Client: The target is fungal FK506-binding protein 1: MSEVIEGNVKIDRISPGDGATFPKTGDLVTIHYTGTLENGQKFDSSVDRGSPFQCNIGVGQVIKGWDVGIPKLSVGEKARLTIPGPYAYGPRGFPGLIPPNSTLVFDVELLKVN

The starting nanobody, numbered sequentially, is: QVQLQESGGGLVQPGGSLRLSCAASGFTLSDYQMSWVRQAPEKGLEWVSTIRPFDGGTYYKDSVKGRFTVSRDNAKNTLYLQMNSLKPEDAAQYYCARGESSDENPIAYKYGLRGQGTQVTVSS

Consultant: All structures and outcomes here come from computed models of the interface, not from measurements.

Client: In the first trial, would p.Ile107Thr make the binder hold the target more firmly?

Consultant: No, less firmly, by prediction. In CDR3, Ile107 nestles among the target's Phe53, Ile63, Trp66 and Phe106. The variant cannot be placed reliably, but threonine's hydroxyl probably suits this greasy pocket poorly.

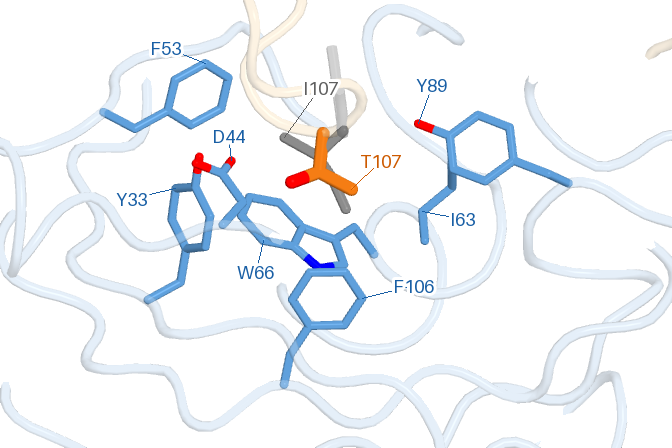
Substitution p.Ile107Thr, with the old side chain gray, the new one orange, and target residues including Phe53, Trp66 and Phe106 blue. Here and below, any dashes link polar atoms that lie close in one sampled model; the text goes by what most predictions agree on, which may be fewer bonds.

Client: Briefly, p.Thr50Val with p.Ser102Tyr, and binding?

Consultant: The pair impairs predicted binding. Thr50 in CDR2 only grazes target Val59 and Gly60, and Ser102 in CDR3 brushes target Phe94. With no dependable model of the variant complex, those faint contacts leave the loss unexplained.

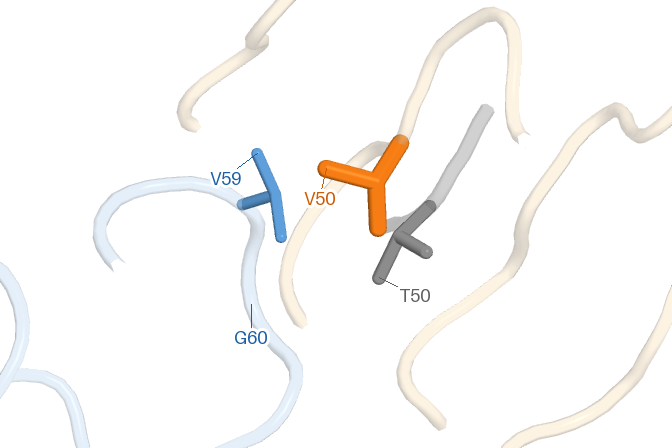
Substitution p.Thr50Val beside target Val59 and Gly60.

Client: Does binding survive p.Arg52Asn intact?

Consultant: No, it is predicted to weaken. Arg52 in CDR2 hydrogen-bonds to the target's Val62 backbone, lies against Lys64 and forms a salt bridge with Asp67. The variant's placement is uncertain, but short, neutral asparagine seems unlikely to do all that.

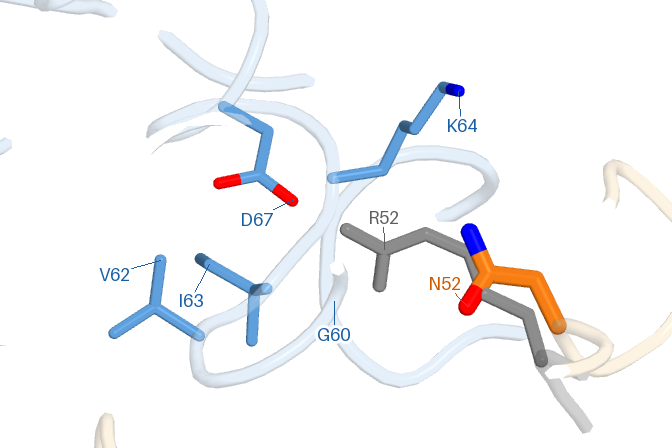
Substitution p.Arg52Asn with target Val62, Lys64 and Asp67.

Client: Does the p.Ser101Tyr variant still hold on as well as before?

Consultant: Yes, and far better in the predictions, so it becomes the parent. Ser101 in CDR3 meets only target Phe94. Tyrosine also reaches the target's Tyr89 and Arg92 and hydrogen-bonds to the Gly93 backbone. Its ring apparently covers loop surface that serine leaves bare.

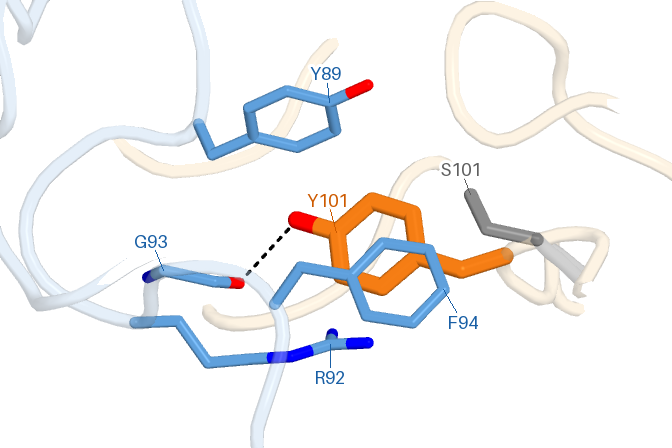
Substitution p.Ser101Tyr with target Tyr89, Arg92, Gly93 and Phe94.

Client: Would p.Arg52Thr plus p.Pro106Trp count as affinity maturation?

Consultant: No, predicted affinity erodes sharply. Pro106 in CDR3 rests against target Asp44, Phe94 and Leu97. Tryptophan may fit badly there, or losing the binder's Arg52 salt bridge may be enough. No trustworthy arrangement emerges, and the effects cannot be separated.

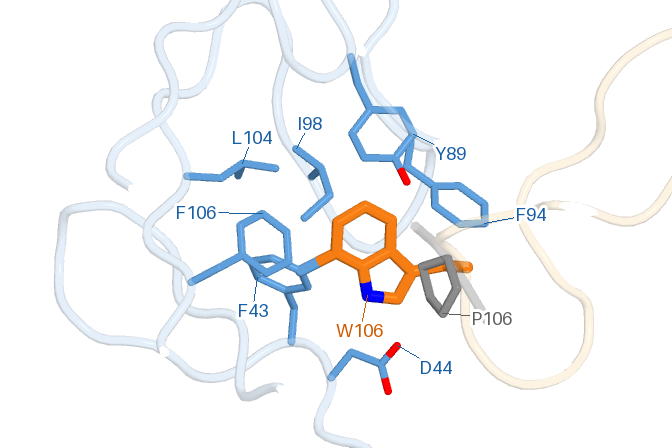
Substitution p.Pro106Trp with target Phe43, Asp44 and Phe94.

Client: Would p.Gly57Asp with p.Ile107Val be a step backward?

Consultant: No, a predicted step forward, and both join the parent. Gly57 in CDR2 has no steady partner, whereas aspartate forms a salt bridge with target Lys64. Val107 gives up packing against target Val62 and Ile63 but keeps the pocket's aromatic rings and its own backbone hydrogen bonds. The new charge pair may help, though neither substitution is tested alone.

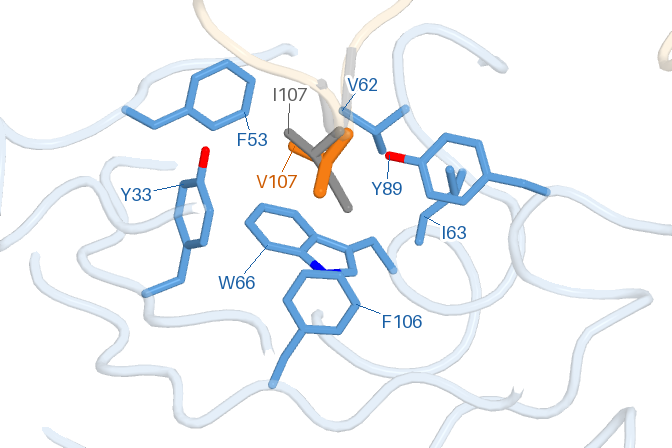
Substitution p.Ile107Val with target Phe53, Ile63, Trp66 and Phe106.

Client: With p.Tyr32Glu and p.Arg52His, would the grip be firmer?

Consultant: No, the modelled grip is much weaker. In CDR1, Glu32 keeps tyrosine's contact with target Arg92 and adds a salt bridge. His52, however, touches only target Lys64, losing Val62 and Asp67, and binder Asp31 loses its backbone bond to Arg92. The added bridge seemingly cannot compensate.

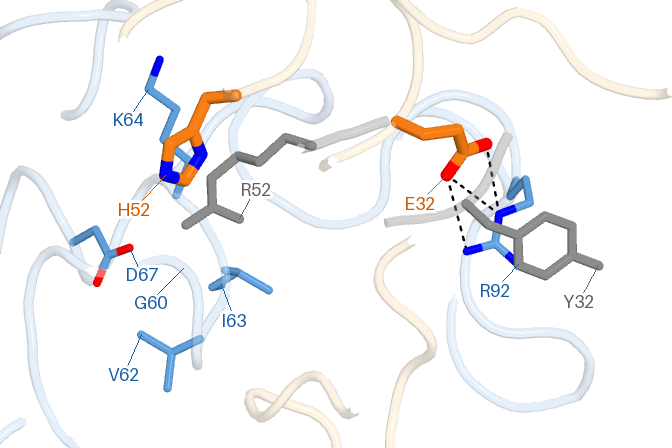
Substitutions p.Arg52His and p.Tyr32Glu with target Lys64, Asp67 and Arg92.

Client: In short, what do p.Asp55Asn and p.Ser102Phe do to binding?

Consultant: They impair it severely, as computed. Asparagine removes a CDR2 charge that pairs with target Lys64, while phenylalanine adds bulk where serine skims target Phe94. Either could matter, and the variant has no reliable bound structure.

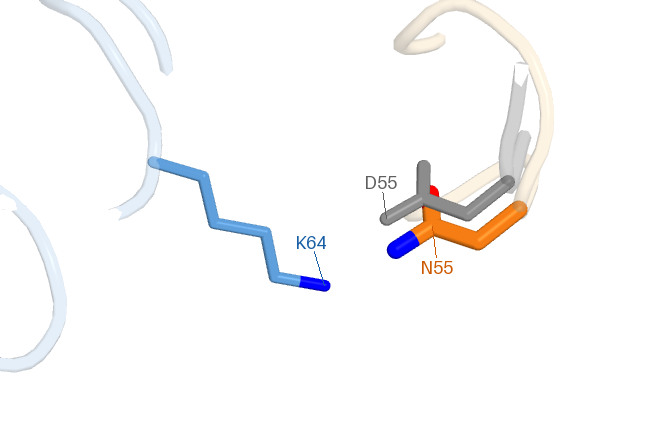
Substitution p.Asp55Asn beside target Lys64.

Client: Does binding come through p.Asp103Leu and p.Val107Ala intact?

Consultant: No, it is expected to weaken. Leu103 in CDR3 leans on target Phe94, which aspartate hardly reaches. Ala107 keeps its backbone bonds and touches target Ile63 and Trp66, but loses Phe53 and Phe106. An underfilled pocket is a plausible cause.

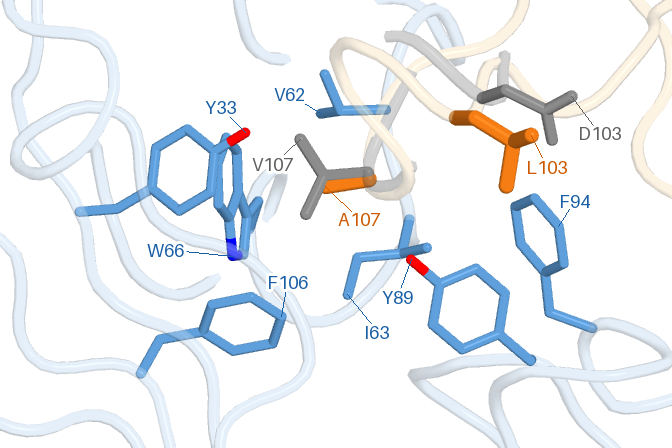
Substitutions p.Val107Ala and p.Asp103Leu with target Ile63, Trp66, Phe94 and Phe106.

Client: Does a variant with p.Gln33Lys and p.Tyr59Lys hold on as well as the parent?

Consultant: No, less well in the models. Lys33 in CDR1 preserves glutamine's hydrogen bond to the target's Gly60 backbone. In CDR2, Tyr59 spreads over target Gly58, Val59 and Gly60, while lysine meets only Val59. Reduced coverage or the added positive charges might contribute.

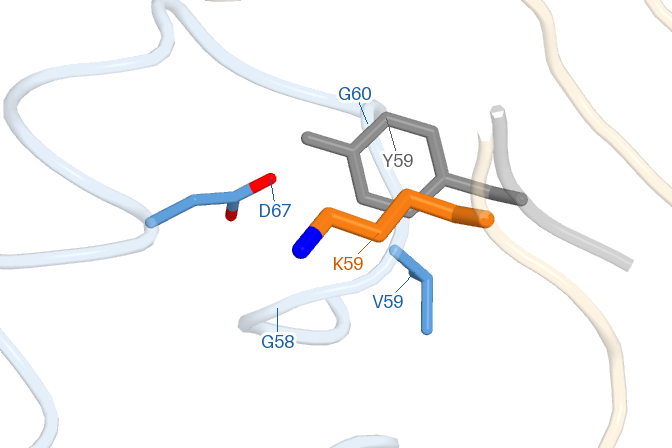
Substitution p.Tyr59Lys with target Gly58, Val59 and Gly60.

Client: Would p.Tyr32Arg with p.Tyr59Leu mature affinity?

Consultant: No, predicted affinity stays about flat, and the parent is kept. Arg32 still touches target Arg92 but brings like charges together, and binder Asp31 loses its bond there. Leu59 retains only target Val59. These contacts don't explain the tolerance, though they suggest that reduced coverage by position 59 need not be costly.

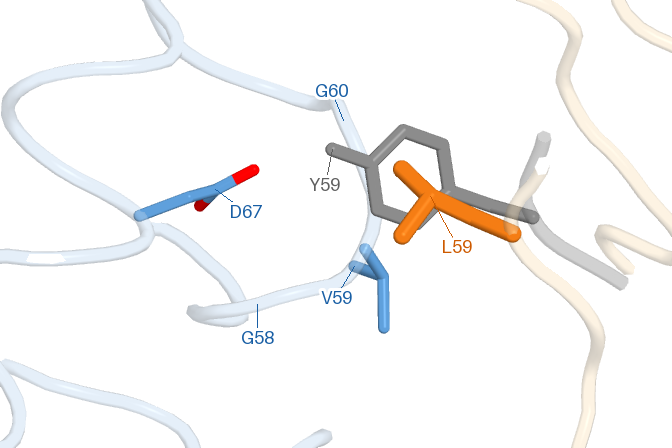
Substitution p.Tyr59Leu with target Gly58, Val59 and Gly60.

Client: Would p.Phe54Trp plus p.Tyr101Thr set the binder back?

Consultant: Yes, computed binding worsens greatly. In CDR2, Trp54 adds target Tyr89 and Arg92 to phenylalanine's contact with Pro91. Thr101, though, merely grazes target Phe94, giving up tyrosine's broad packing and its bond to Gly93. That loss probably dominates, given how serine fares there.

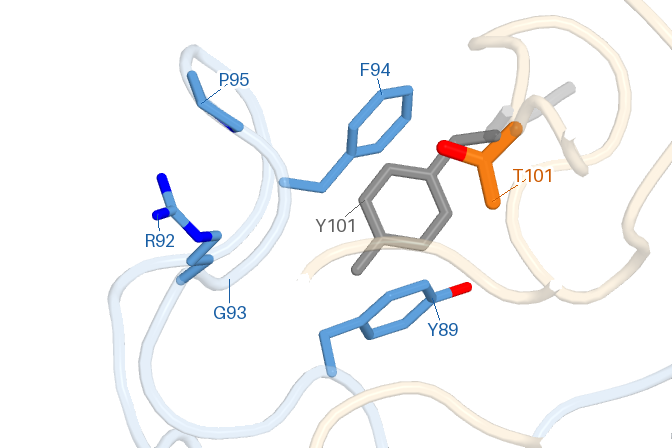
Substitution p.Tyr101Thr with target Tyr89, Arg92, Gly93 and Phe94.

Client: Would p.Arg52Gly with p.Ser102Phe give a firmer hold?

Consultant: No, a far looser one is predicted, with no convincing placement. Glycine has no side chain to reach target Val62, Lys64 or Asp67, and phenylalanine again replaces a small serine near target Phe94. Either or both may be responsible.

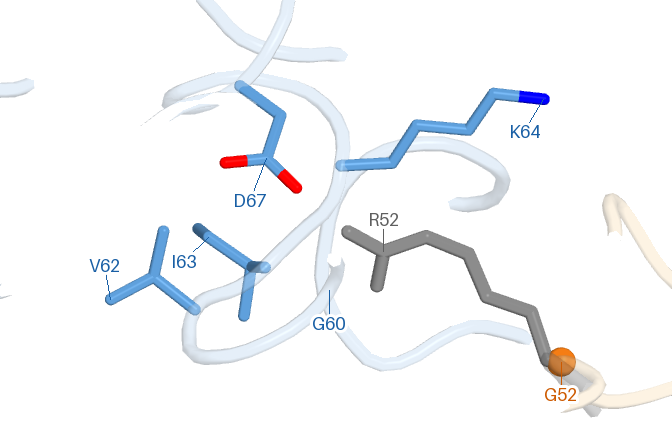
Substitution p.Arg52Gly, overlaid on the parent's pose, with target Val62, Lys64 and Asp67.

Client: Briefly, p.Pro53Ala with p.Pro106Tyr, and binding?

Consultant: Predicted binding improves, and both pass into the parent. Binder position 53, in CDR2, makes no steady contact either way. Tyr106 keeps proline's partners, adds target Phe43 and gains a backbone hydrogen bond to target Asp44. Nearby, binder Asn105 bonds to target Tyr33 and Val107 regains packing with target Ile63, although Tyr101 loses target Arg92. CDR3 seems better seated, but an indirect contribution from Ala53 remains possible.

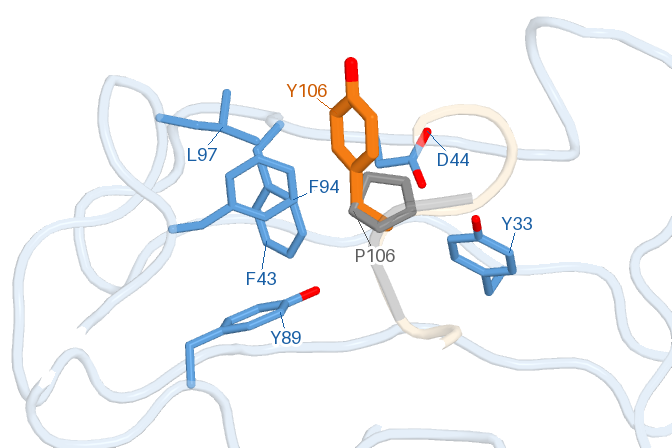
Substitution p.Pro106Tyr with target Tyr33, Phe43, Asp44 and Phe94.

Client: Does binding survive p.Phe54Val and p.Tyr106Phe unharmed?

Consultant: No, it weakens in the predictions. Phe106 reproduces tyrosine's contacts, while Val54 scarcely reaches target Pro91. Binder Asp31 loses its bond to target Arg92, and Tyr101 switches its bond from target Gly93 to Tyr89. This points toward position 54, without clearing the lost hydroxyl at 106.

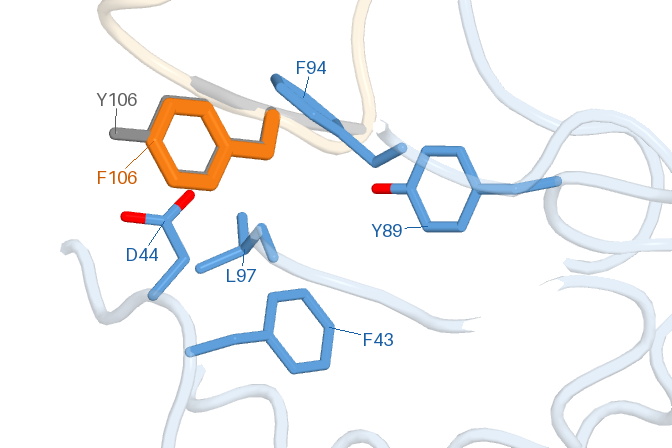
Substitution p.Tyr106Phe with target Phe43, Asp44, Phe94 and Leu97.

Client: With p.Arg52Thr and p.Ala108Phe, does the binder hold on as well as before?

Consultant: No, it is expected to hold far less well. Threonine lacks arginine's reach and charge for target Asp67, and phenylalanine may crowd the spot where CDR3's Ala108 meets target Phe53. The modelled complex is too uncertain to confirm either idea.

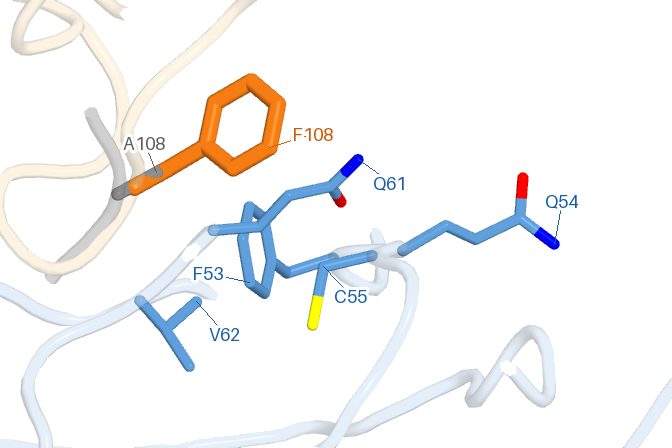
Substitution p.Ala108Phe with target Phe53, Gln61 and Val62.

Client: Would p.Ala108Asn alone be an affinity-maturing change?

Consultant: No, computed affinity falls steeply. Asn108 still touches target Phe53, while binder Tyr101 loses its bond to target Gly93. The contacts hardly explain so large a drop, but a bigger, polar group may be costly to bury against that ring.

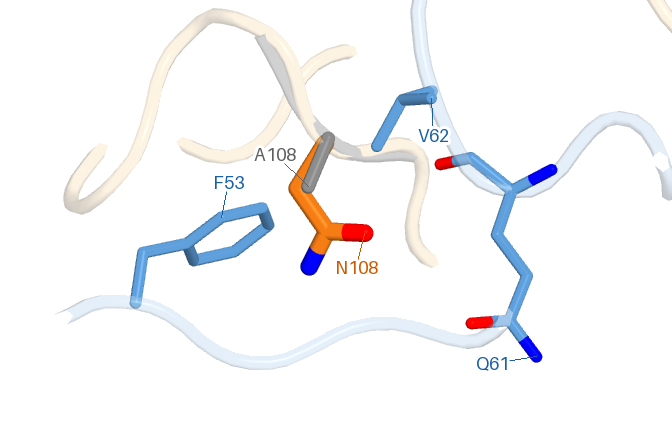
Substitution p.Ala108Asn with target Phe53, Gln61 and Val62.

Client: Would p.Val107Trp be a step backward?

Consultant: Yes, a large one for predicted binding. Valine fits among target Phe53, Ile63, Trp66 and Phe106, whereas the variant finds no credible seat. Tryptophan is probably too big for the pocket with the loop in this position.

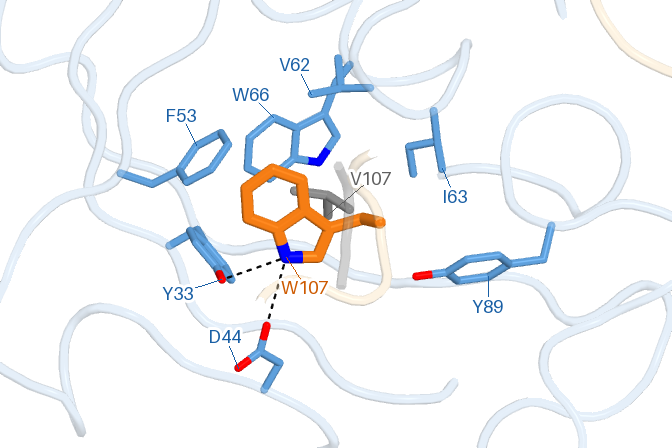
Substitution p.Val107Trp with target Phe53, Ile63 and Trp66.

Client: Would p.Val107Pro with p.Ala108Ser hold the target more firmly?

Consultant: No, much less firmly, by prediction. Pro107 keeps target Trp66, Phe106 and the backbone bond with Ile63, and gains Tyr33. It loses packing with the target's Phe53 and Ile63 and the bond to Tyr89. Ser108 still meets target Phe53. Proline's rigidity, serine's polarity or both could be at fault.

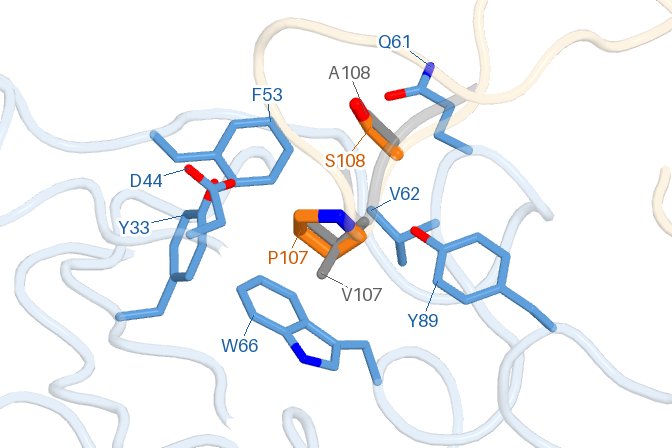
Substitutions p.Val107Pro and p.Ala108Ser with target Tyr33, Phe53, Trp66 and Tyr89.

Client: Which design ranks highest overall?

Consultant: The one carrying p.Pro53Ala, p.Gly57Asp, p.Ser101Tyr, p.Pro106Tyr and p.Ile107Val. Its interface is modelled with confidence, and its predicted binding is far better than the starting design's.

Its sequence is: QVQLQESGGGLVQPGGSLRLSCAASGFTLSDYQMSWVRQAPEKGLEWVSTIRAFDGDTYYKDSVKGRFTVSRDNAKNTLYLQMNSLKPEDAAQYYCARGEYSDENYVAYKYGLRGQGTQVTVSS

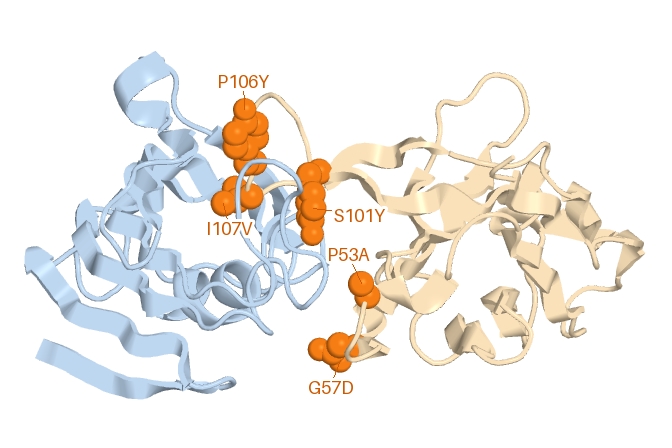
The whole final complex, target pale blue and binder pale orange, with side chains that differ from the start as orange spheres.

Client: What does this target want from a binder?

Consultant: The predictions favor a CDR3 with a medium, branched hydrophobic residue at 107, valine or isoleucine, in the pocket lined by target Phe53, Ile63, Trp66 and Phe106. Beside it they favor small alanine at 108 and, on evidence from paired substitutions, tyrosine at 106. Tyrosine at 101, lying across the target loop from Tyr89 to Phe94, gives the clearest single gain.

In CDR2, they favor Arg52 reaching target Asp67, and probably acidic residues at 55 and 57 around target Lys64, with an aromatic ring at 54 against target Pro91.

They disfavor replacing the binder's Arg52, shrinking its Tyr101, enlarging Ala108, or making 107 polar, tiny, rigid or bulky. Aromatic residues at binder position 102 also appear only in poorer variants, though always alongside another substitution.